Q: The target is a rhodanese domain-containing protein from leotiomyceta: MSNHTIASLERISREDLAKKVRAEDSKLAIIDVRDSDYIGGHILGCQNVPTNTHDYKMPELVRTLKEKETVVFHCALSQQRGPSSALKYLRERERLSEGDDALKQKVFVLDGGFQKWQEKYGMDTKLTEGYVKDLWDDY

The starting binder is a nanobody, numbered sequentially along its chain: QLQLVESGGGLVQAGGSMRLSCAASGFSIIIIDGWHRQAPGKQRELVAKIFAELTSYDDSVKGRFTISRDNTKNTVYLQMNSLKVEDTAVYYCAAIVLEGGLFYRYWGQGTQVTVSS

Modelled complex:
Amino acid sequence: MSNHTIASLERISREDLAKKVRAEDSKLAIIDVRDSDYIGGHILGCQNVPTNTHDYKMPELVRTLKEKETVVFHCALSQQRGPSSALKYLRERERLSEGDDALKQKVFVLDGGFQKWQEKYGMDTKLTEGYVKDLWDDY
Amino acid sequence: QLQLVESGGGLVQAGGSMRLSCAASGFSIIIIDGWHRQAPGKQRELVAKIFAELTSYDDSVKGRFTISRDNTKNTVYLQMNSLKVEDTAVYYCAAIVLEGGLFYRYWGQGTQVTVSS
Repeated sequence: MSNHTIASLERISREDLAKKVRAEDSKLAIIDVRDSDYIGGHILGCQNVPTNTHDYKMPELVRTLKEKETVVFHCALSQQRGPSSALKYLRERERLSEGDDALKQKVFVLDGGFQKWQEKYGMDTKLTEGYVKDLWDDY
Repeated sequence: QLQLVESGGGLVQAGGSMRLSCAASGFSIIIIDGWHRQAPGKQRELVAKIFAELTSYDDSVKGRFTISRDNTKNTVYLQMNSLKVEDTAVYYCAAIVLEGGLFYRYWGQGTQVTVSS
């Protein structure tokens, strides 16, 4: 039995995630939880699951991601929405799990969110899709 | 149909506070990204901008004004404290509309803020 908290959440660096995306890792899932701010680019291959859908989508998400070895959650900055979504996923996975397979899946929060990702990888079309640099500039 | 509506303006004494609101309706991909103001005889100037929780302010309003976003309502606020007569202007909400893979600038009609001494 595990006790998941915001403090116990693991984080993945943008560099380590980029390696997995470049490798086209079929056991990787990236969950972008941005809502109205889901514009200006996203990580190649991500699935957008906005936070306002989580109450009814989390059970489905746990089921559909069952075979993934690595699941990464993030939002724009990964300071609130990303961590809380990862925590909700972990608690739902624990609630629905009846075997060891859920314990093998690694769940991370992308450190720095899409904001830090785009600083380094926004212009790289093998890692980022739909990038609009001007939206991120001058903050 | 599309509406970008400012509210909250009016008359206030110097030193006072006021909160502006900007709400959008009618589009699913409109991002309210800031506030601008235009005083009589002057060019419109940026006051504050917000994107994805990032904020930026004109130096003349730093520490006095706060821009914020309600992620659940597609609404952006400008809290204006310690108002000065120099803050008197028409305040315009600014947004970006995504259409056909392109971004278009969209403006509200403006709301008057008058600061009396």

A: Every structure described here, and every gain, loss or lack of change, is computed rather than measured.

Q: What is the predicted effect on binding of L54→V, in the binder's CDR2?

A: Strongly negative, so the starting design remains the running best. L54 rests against the target's W136 and Y139, whereas the valine variant has no reliably modelled bound structure. Valine is also hydrophobic, but it is shorter and branches nearer the backbone, so it may fail to reach those rings.

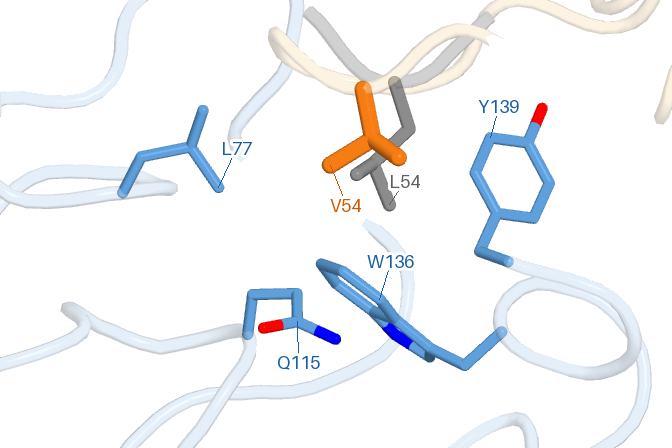
Binder edit L54→V, with the old side chain in gray, the new one in orange, and target residues L77, Q115, W136 and Y139 in blue. Dashes in these pictures mark polar contacts in a single prediction; a bond that most other predictions lack is treated as absent in the text.

Q: How would you characterise the impact of F51→Y, also in CDR2, on the bound state?

A: The modelled bound state is destabilised, and F51 stays. Its ring lies among the target's I39, L135, W136 and Y139. Tyrosine's hydroxyl may be awkward in such hydrophobic surroundings, though this variant's placement is too uncertain to tell.

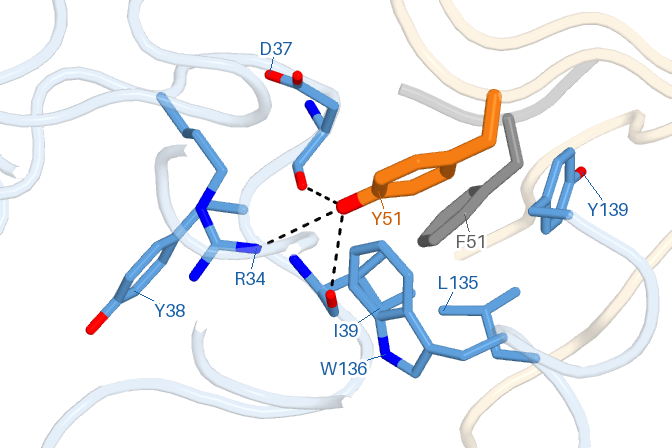
Binder edit F51→Y, with target residues including I39, L135, W136 and Y139.

Q: Is K49→V, in CDR2, good or bad news for binding?

A: It is predicted to be very bad news, so the edit is dropped. K49 lies against the target's Y139, and no dependable complex emerges with valine. Lysine has a long hydrocarbon stem beneath its charge, and valine may be too short to replace it.

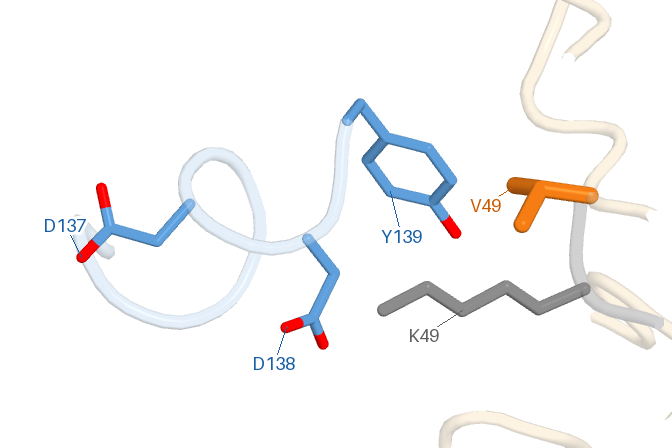
Binder edit K49→V, with target residues D137, D138 and Y139.

Q: Verdict on K49→I?

A: Highly detrimental in the prediction, and K49 is kept. Again the binder cannot be placed with confidence. Since neither branched hydrophobic residue substitutes for lysine beside the target's Y139, the position probably depends on lysine's reach, flexibility or charged tip.

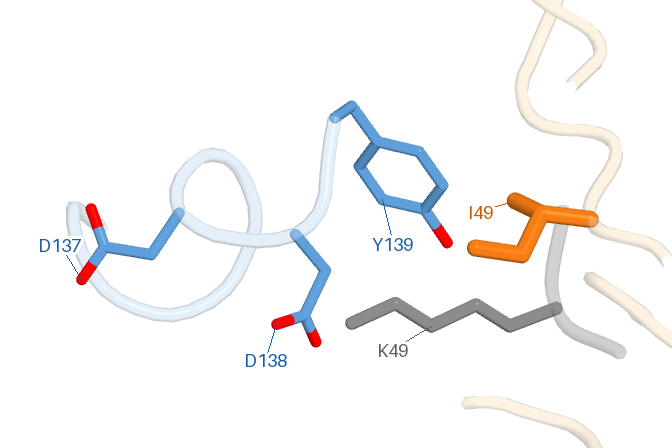
Binder edit K49→I, with target residues D137, D138 and Y139.

Q: Does the I31→S variant, in CDR1, retain more or less affinity than the running best?

A: Its predicted affinity is about the same, and the edit is not carried forward. I31 leans on the target's I39, while serine only grazes I39 and S36. Giving up that hydrophobic contact costs little, which suggests it is peripheral.

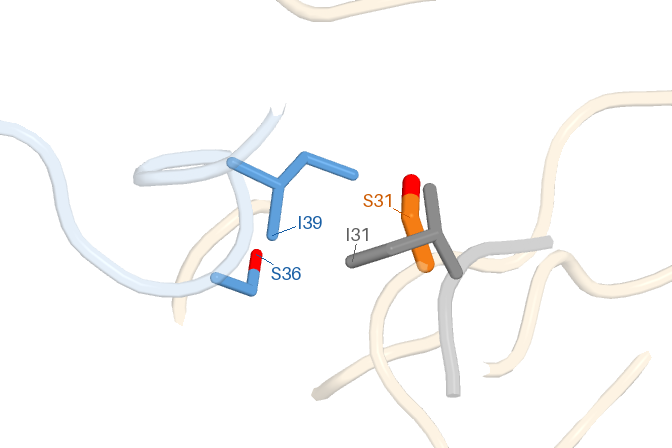
Binder edit I31→S, with target residues S36 and I39.

Q: What is the effect of F51→R on binding?

A: Strongly negative, as computed, so F51 remains. There is no trustworthy bound structure to inspect. A likely cause is that a flexible, charged side chain is a poor replacement for an aromatic ring among the target's I39, L135, W136 and Y139.

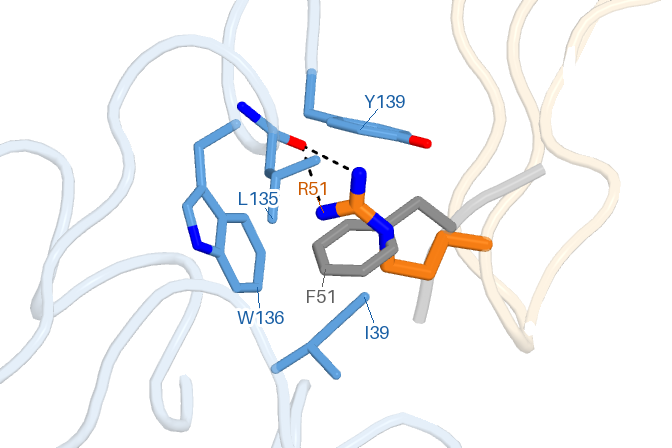
Binder edit F51→R, with target residues I39, L135, W136 and Y139.

Q: How does A52→R, in CDR2, affect the bound state?

A: It is predicted to destabilise it, and the edit is set aside. A52 sits against the target's D37 and W136. Arginine could in principle pair with the aspartate, but no reliable arrangement is found. The space may be too tight for it.

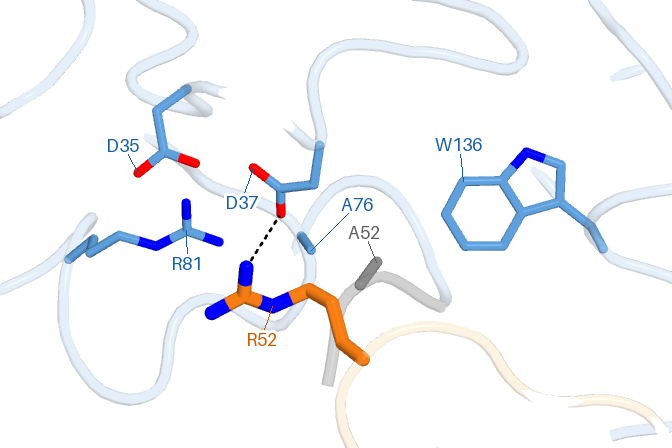
Binder edit A52→R, with target residues D35, D37, A76, R81 and W136.

Q: What sort of news is I50→P, in CDR2, for binding?

A: Bad news in the prediction, so I50 stays. It only brushes the target's Y139, so direct contact hardly explains the loss, and the variant's binding geometry is uncertain. Proline restricts the backbone and removes its amide hydrogen, which could disturb the binder's neighbouring K49 and F51.

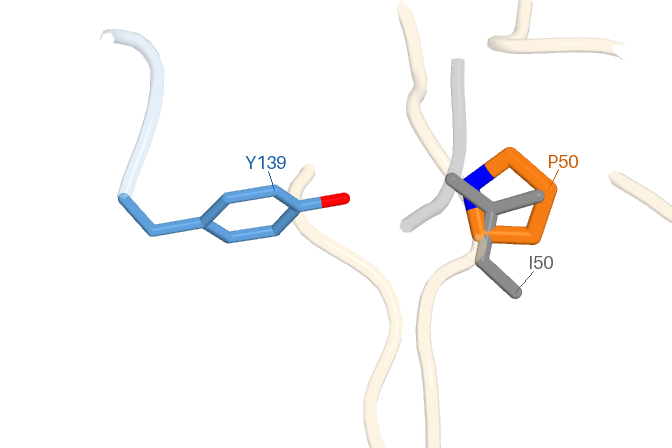
Binder edit I50→P, with target residue Y139.

Q: Verdict on A52→K?

A: Detrimental to predicted binding, leaving the running best unchanged. Alanine fits against the target's D37 and W136, while the lysine variant yields no convincing complex. As with arginine, a long, positively charged side chain seems ill suited here despite the nearby aspartate.

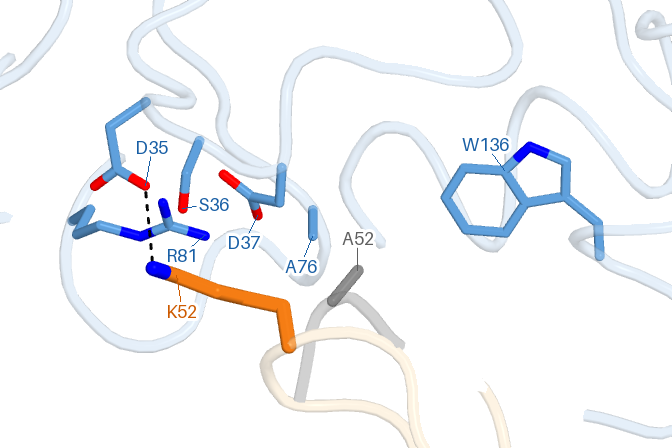
Binder edit A52→K, with target residues including D37, A76, R81 and W136.

Q: Does the A52→S variant retain more or less affinity than the running best?

A: It is predicted to hold more, and becomes the running best. Serine gives up alanine's contact with the target's W136 but stays against D37 and hydrogen bonds to it. A small polar group apparently suits this space.

Elsewhere, the binder's K49 gains a hydrogen bond to the backbone of target D137, and the backbone of binder F51 gains one to target Y139. The binder's F103 shifts from target L135 to D134. These adjustments may contribute too.

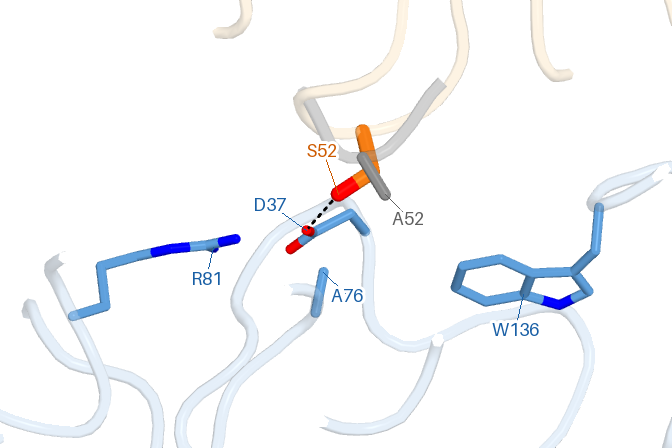
Binder edit A52→S, with target residues D37, A76, R81 and W136.

Q: With S52 in the binder, what is the effect of E53→I, in CDR2?

A: Negative for predicted binding, so E53 is retained. Glutamate touches the target's L77 and forms a salt bridge with its R81. Isoleucine preserves the L77 contact but cannot pair with a charge, which points to the salt bridge as the useful feature.

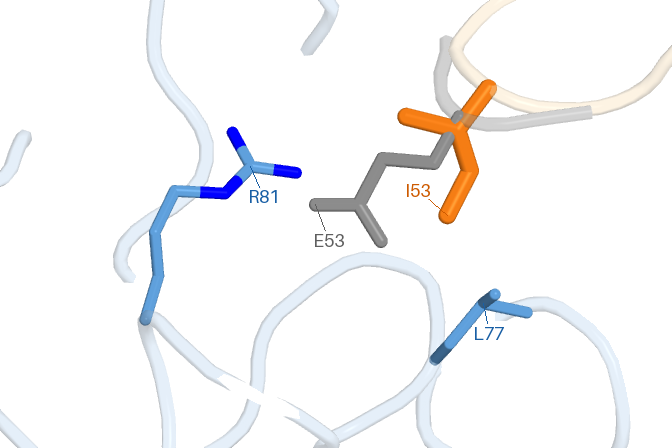
Binder edit E53→I, with target residues L77 and R81.

Q: How would you characterise the impact of S52→I on the bound state?

A: The computed bound state is destabilised, and S52 stays. Isoleucine contacts the target's D37, A76 and W136 but lacks serine's hydrogen bond to D37. The binder also loses the F51 backbone bond to target Y139 and the E53 salt bridge to target R81. The added bulk seems to unsettle its neighbours.

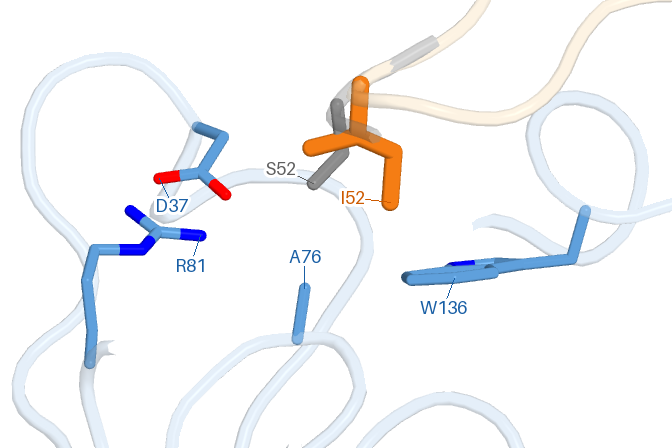
Binder edit S52→I, with target residues D37, A76, R81 and W136.

Q: Is L98→M, in CDR3, good or bad news for binding?

A: Neither, as predicted binding is about the same, and L98 stays. Leucine only skims the target's V132, whereas methionine settles against both V132 and I39. The binder's S56 also gains a hydrogen bond to the backbone of target D138. The contacts do not explain why these additions bring no clear benefit.

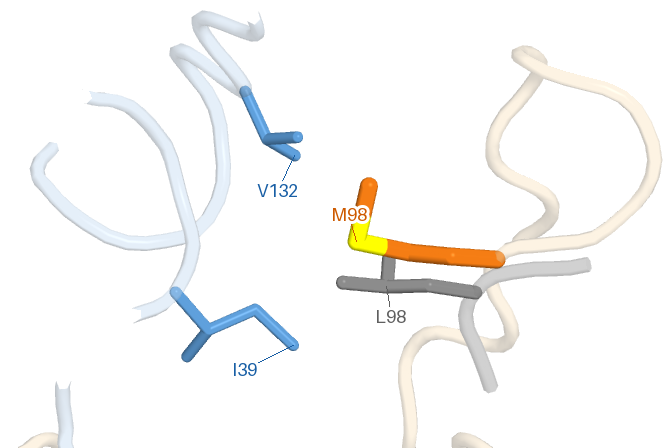
Binder edit L98→M, with target residues I39 and V132.

Q: Verdict on S56→R, in CDR2?

A: Beneficial in the prediction, so R56 joins S52 in the running best. Serine lies against the target's Y139, while arginine instead hydrogen bonds to the backbone of D138. Its length and positive charge plausibly suit this acidic end of the target, although no salt bridge is seen there.

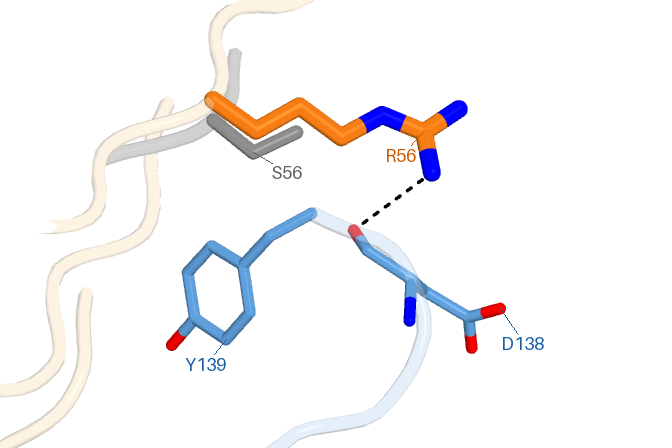
Binder edit S56→R, with target residues D138 and Y139.

Q: Now that the binder carries S52 and R56, does an F51→Y variant retain more or less affinity than the running best?

A: It is predicted to retain less, so F51 is kept. Tyrosine preserves the contacts with the target's L135, W136 and Y139, trades I39 for D37 and A76, and hydrogen bonds to R34 and the backbone of D37. The binder's R105 also gains a salt bridge with target D134.

Those gains leave the loss hard to explain from contacts alone. Burying the hydroxyl may cost more than its bonds repay, which would fit both tyrosine variants.

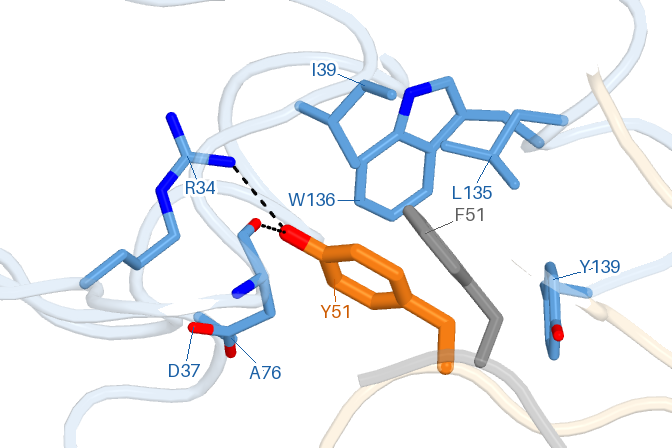
Binder edit F51→Y, with target residues R34, D37, I39, A76, L135, W136 and Y139.

Q: What is the predicted effect of F103→Y, in CDR3?

A: Positive, and Y103 enters the running best. Phenylalanine rests on the target's D134, and tyrosine extends that contact to V132. Meanwhile, binder R56 comes against target Y139, and binder F51 loses touch with target I39. No hydrogen bond to the target appears for the new hydroxyl, so the benefit may come from subtly better seating.

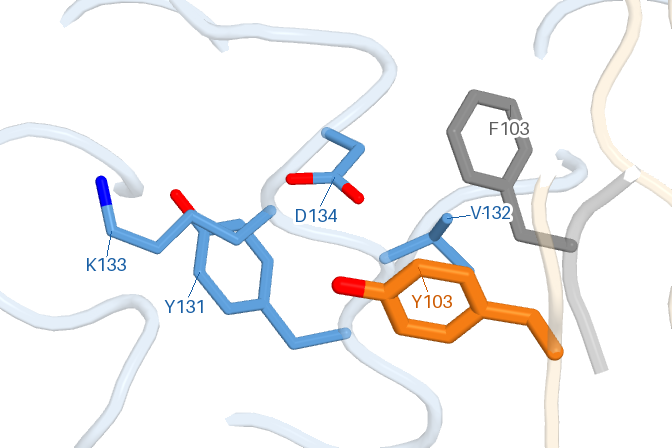
Binder edit F103→Y, with target residues Y131, V132, K133 and D134.

Q: What does S52→F do to the bound state?

A: It greatly destabilises the modelled complex, and S52 remains. Phenylalanine presses against the target's S36 and D37 without serine's hydrogen bond. The salt bridge from binder E53 to target R81 disappears, as does a hydrogen bond from the binder's framework residue N71 to target S36. Binder F51 regains target I39, but crowding by the large ring probably outweighs that.

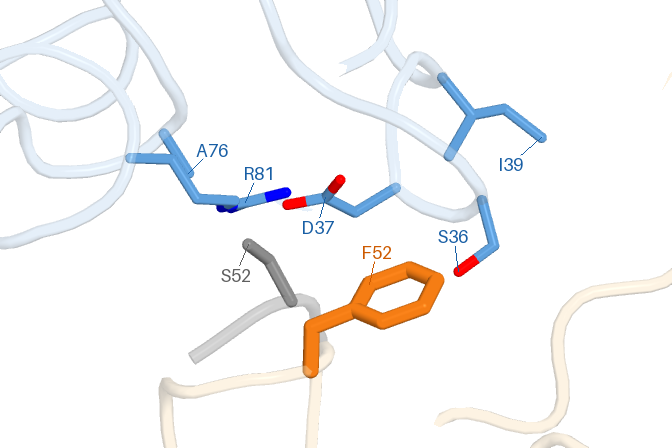
Binder edit S52→F, with target residues S36, D37, I39, A76 and R81.

Q: Is Y103→R good or bad news for binding?

A: Bad news, as computed, so Y103 stays. Arginine keeps contact with the target's D134 and forms a salt bridge with it, but loses V132. Binder F51 regains target I39, while binder E53 ends up near the similarly charged target D37. That repulsion and the missing ring may together outweigh the new charge pair.

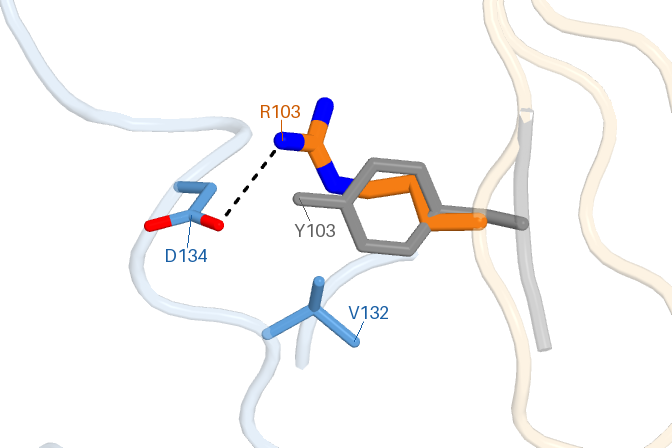
Binder edit Y103→R, with the old binder superimposed on the new pose and target residues V132 and D134.

Q: Which design is best overall?

A: The one carrying A52→S, S56→R and F103→Y, which is predicted to bind far better than the start and has a confidently modelled interface. Its sequence is: QLQLVESGGGLVQAGGSMRLSCAASGFSIIIIDGWHRQAPGKQRELVAKIFSELTRYDDSVKGRFTISRDNTKNTVYLQMNSLKVEDTAVYYCAAIVLEGGLYYRYWGQGTQVTVSS

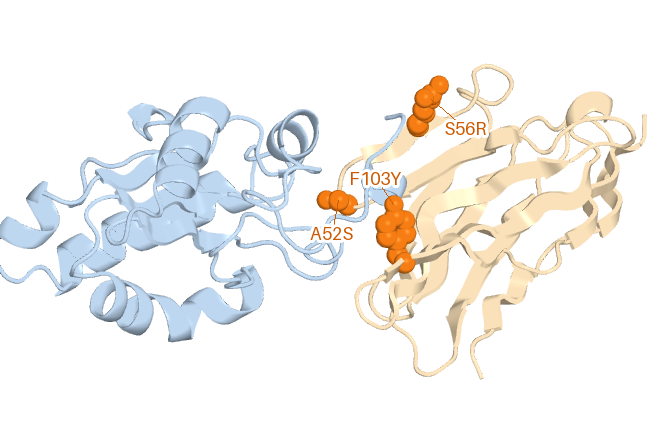
The whole final complex, with the target in pale blue, the binder in pale orange and the side chains that differ from the start as orange spheres.

Q: What does this target want from a binder?

A: The predictions favor an interface carried mainly by CDR2. At its hydrophobic centre, they favor phenylalanine at binder position 51, against the target's L135, W136 and Y139, and leucine at 54, against W136 and Y139.

Around that centre they favor polar side chains of suitable length. On the binder, a small S52 bonds to target D37, an acidic E53 pairs with target R81, and the long, basic K49 and R56 reach the target's backbone at D137 and D138. In CDR3, tyrosine is preferred at 103, against target V132 and D134, while binder positions 31 and 98 tolerate the edits tried.

They argue against giving the binder bulky residues at 52, tyrosine or arginine at 51, branched hydrophobic residues at 49 or 53, valine at 54, proline at 50 or arginine at 103. An added hydrogen bond or salt bridge appears to help only when the side chain also suits its surroundings.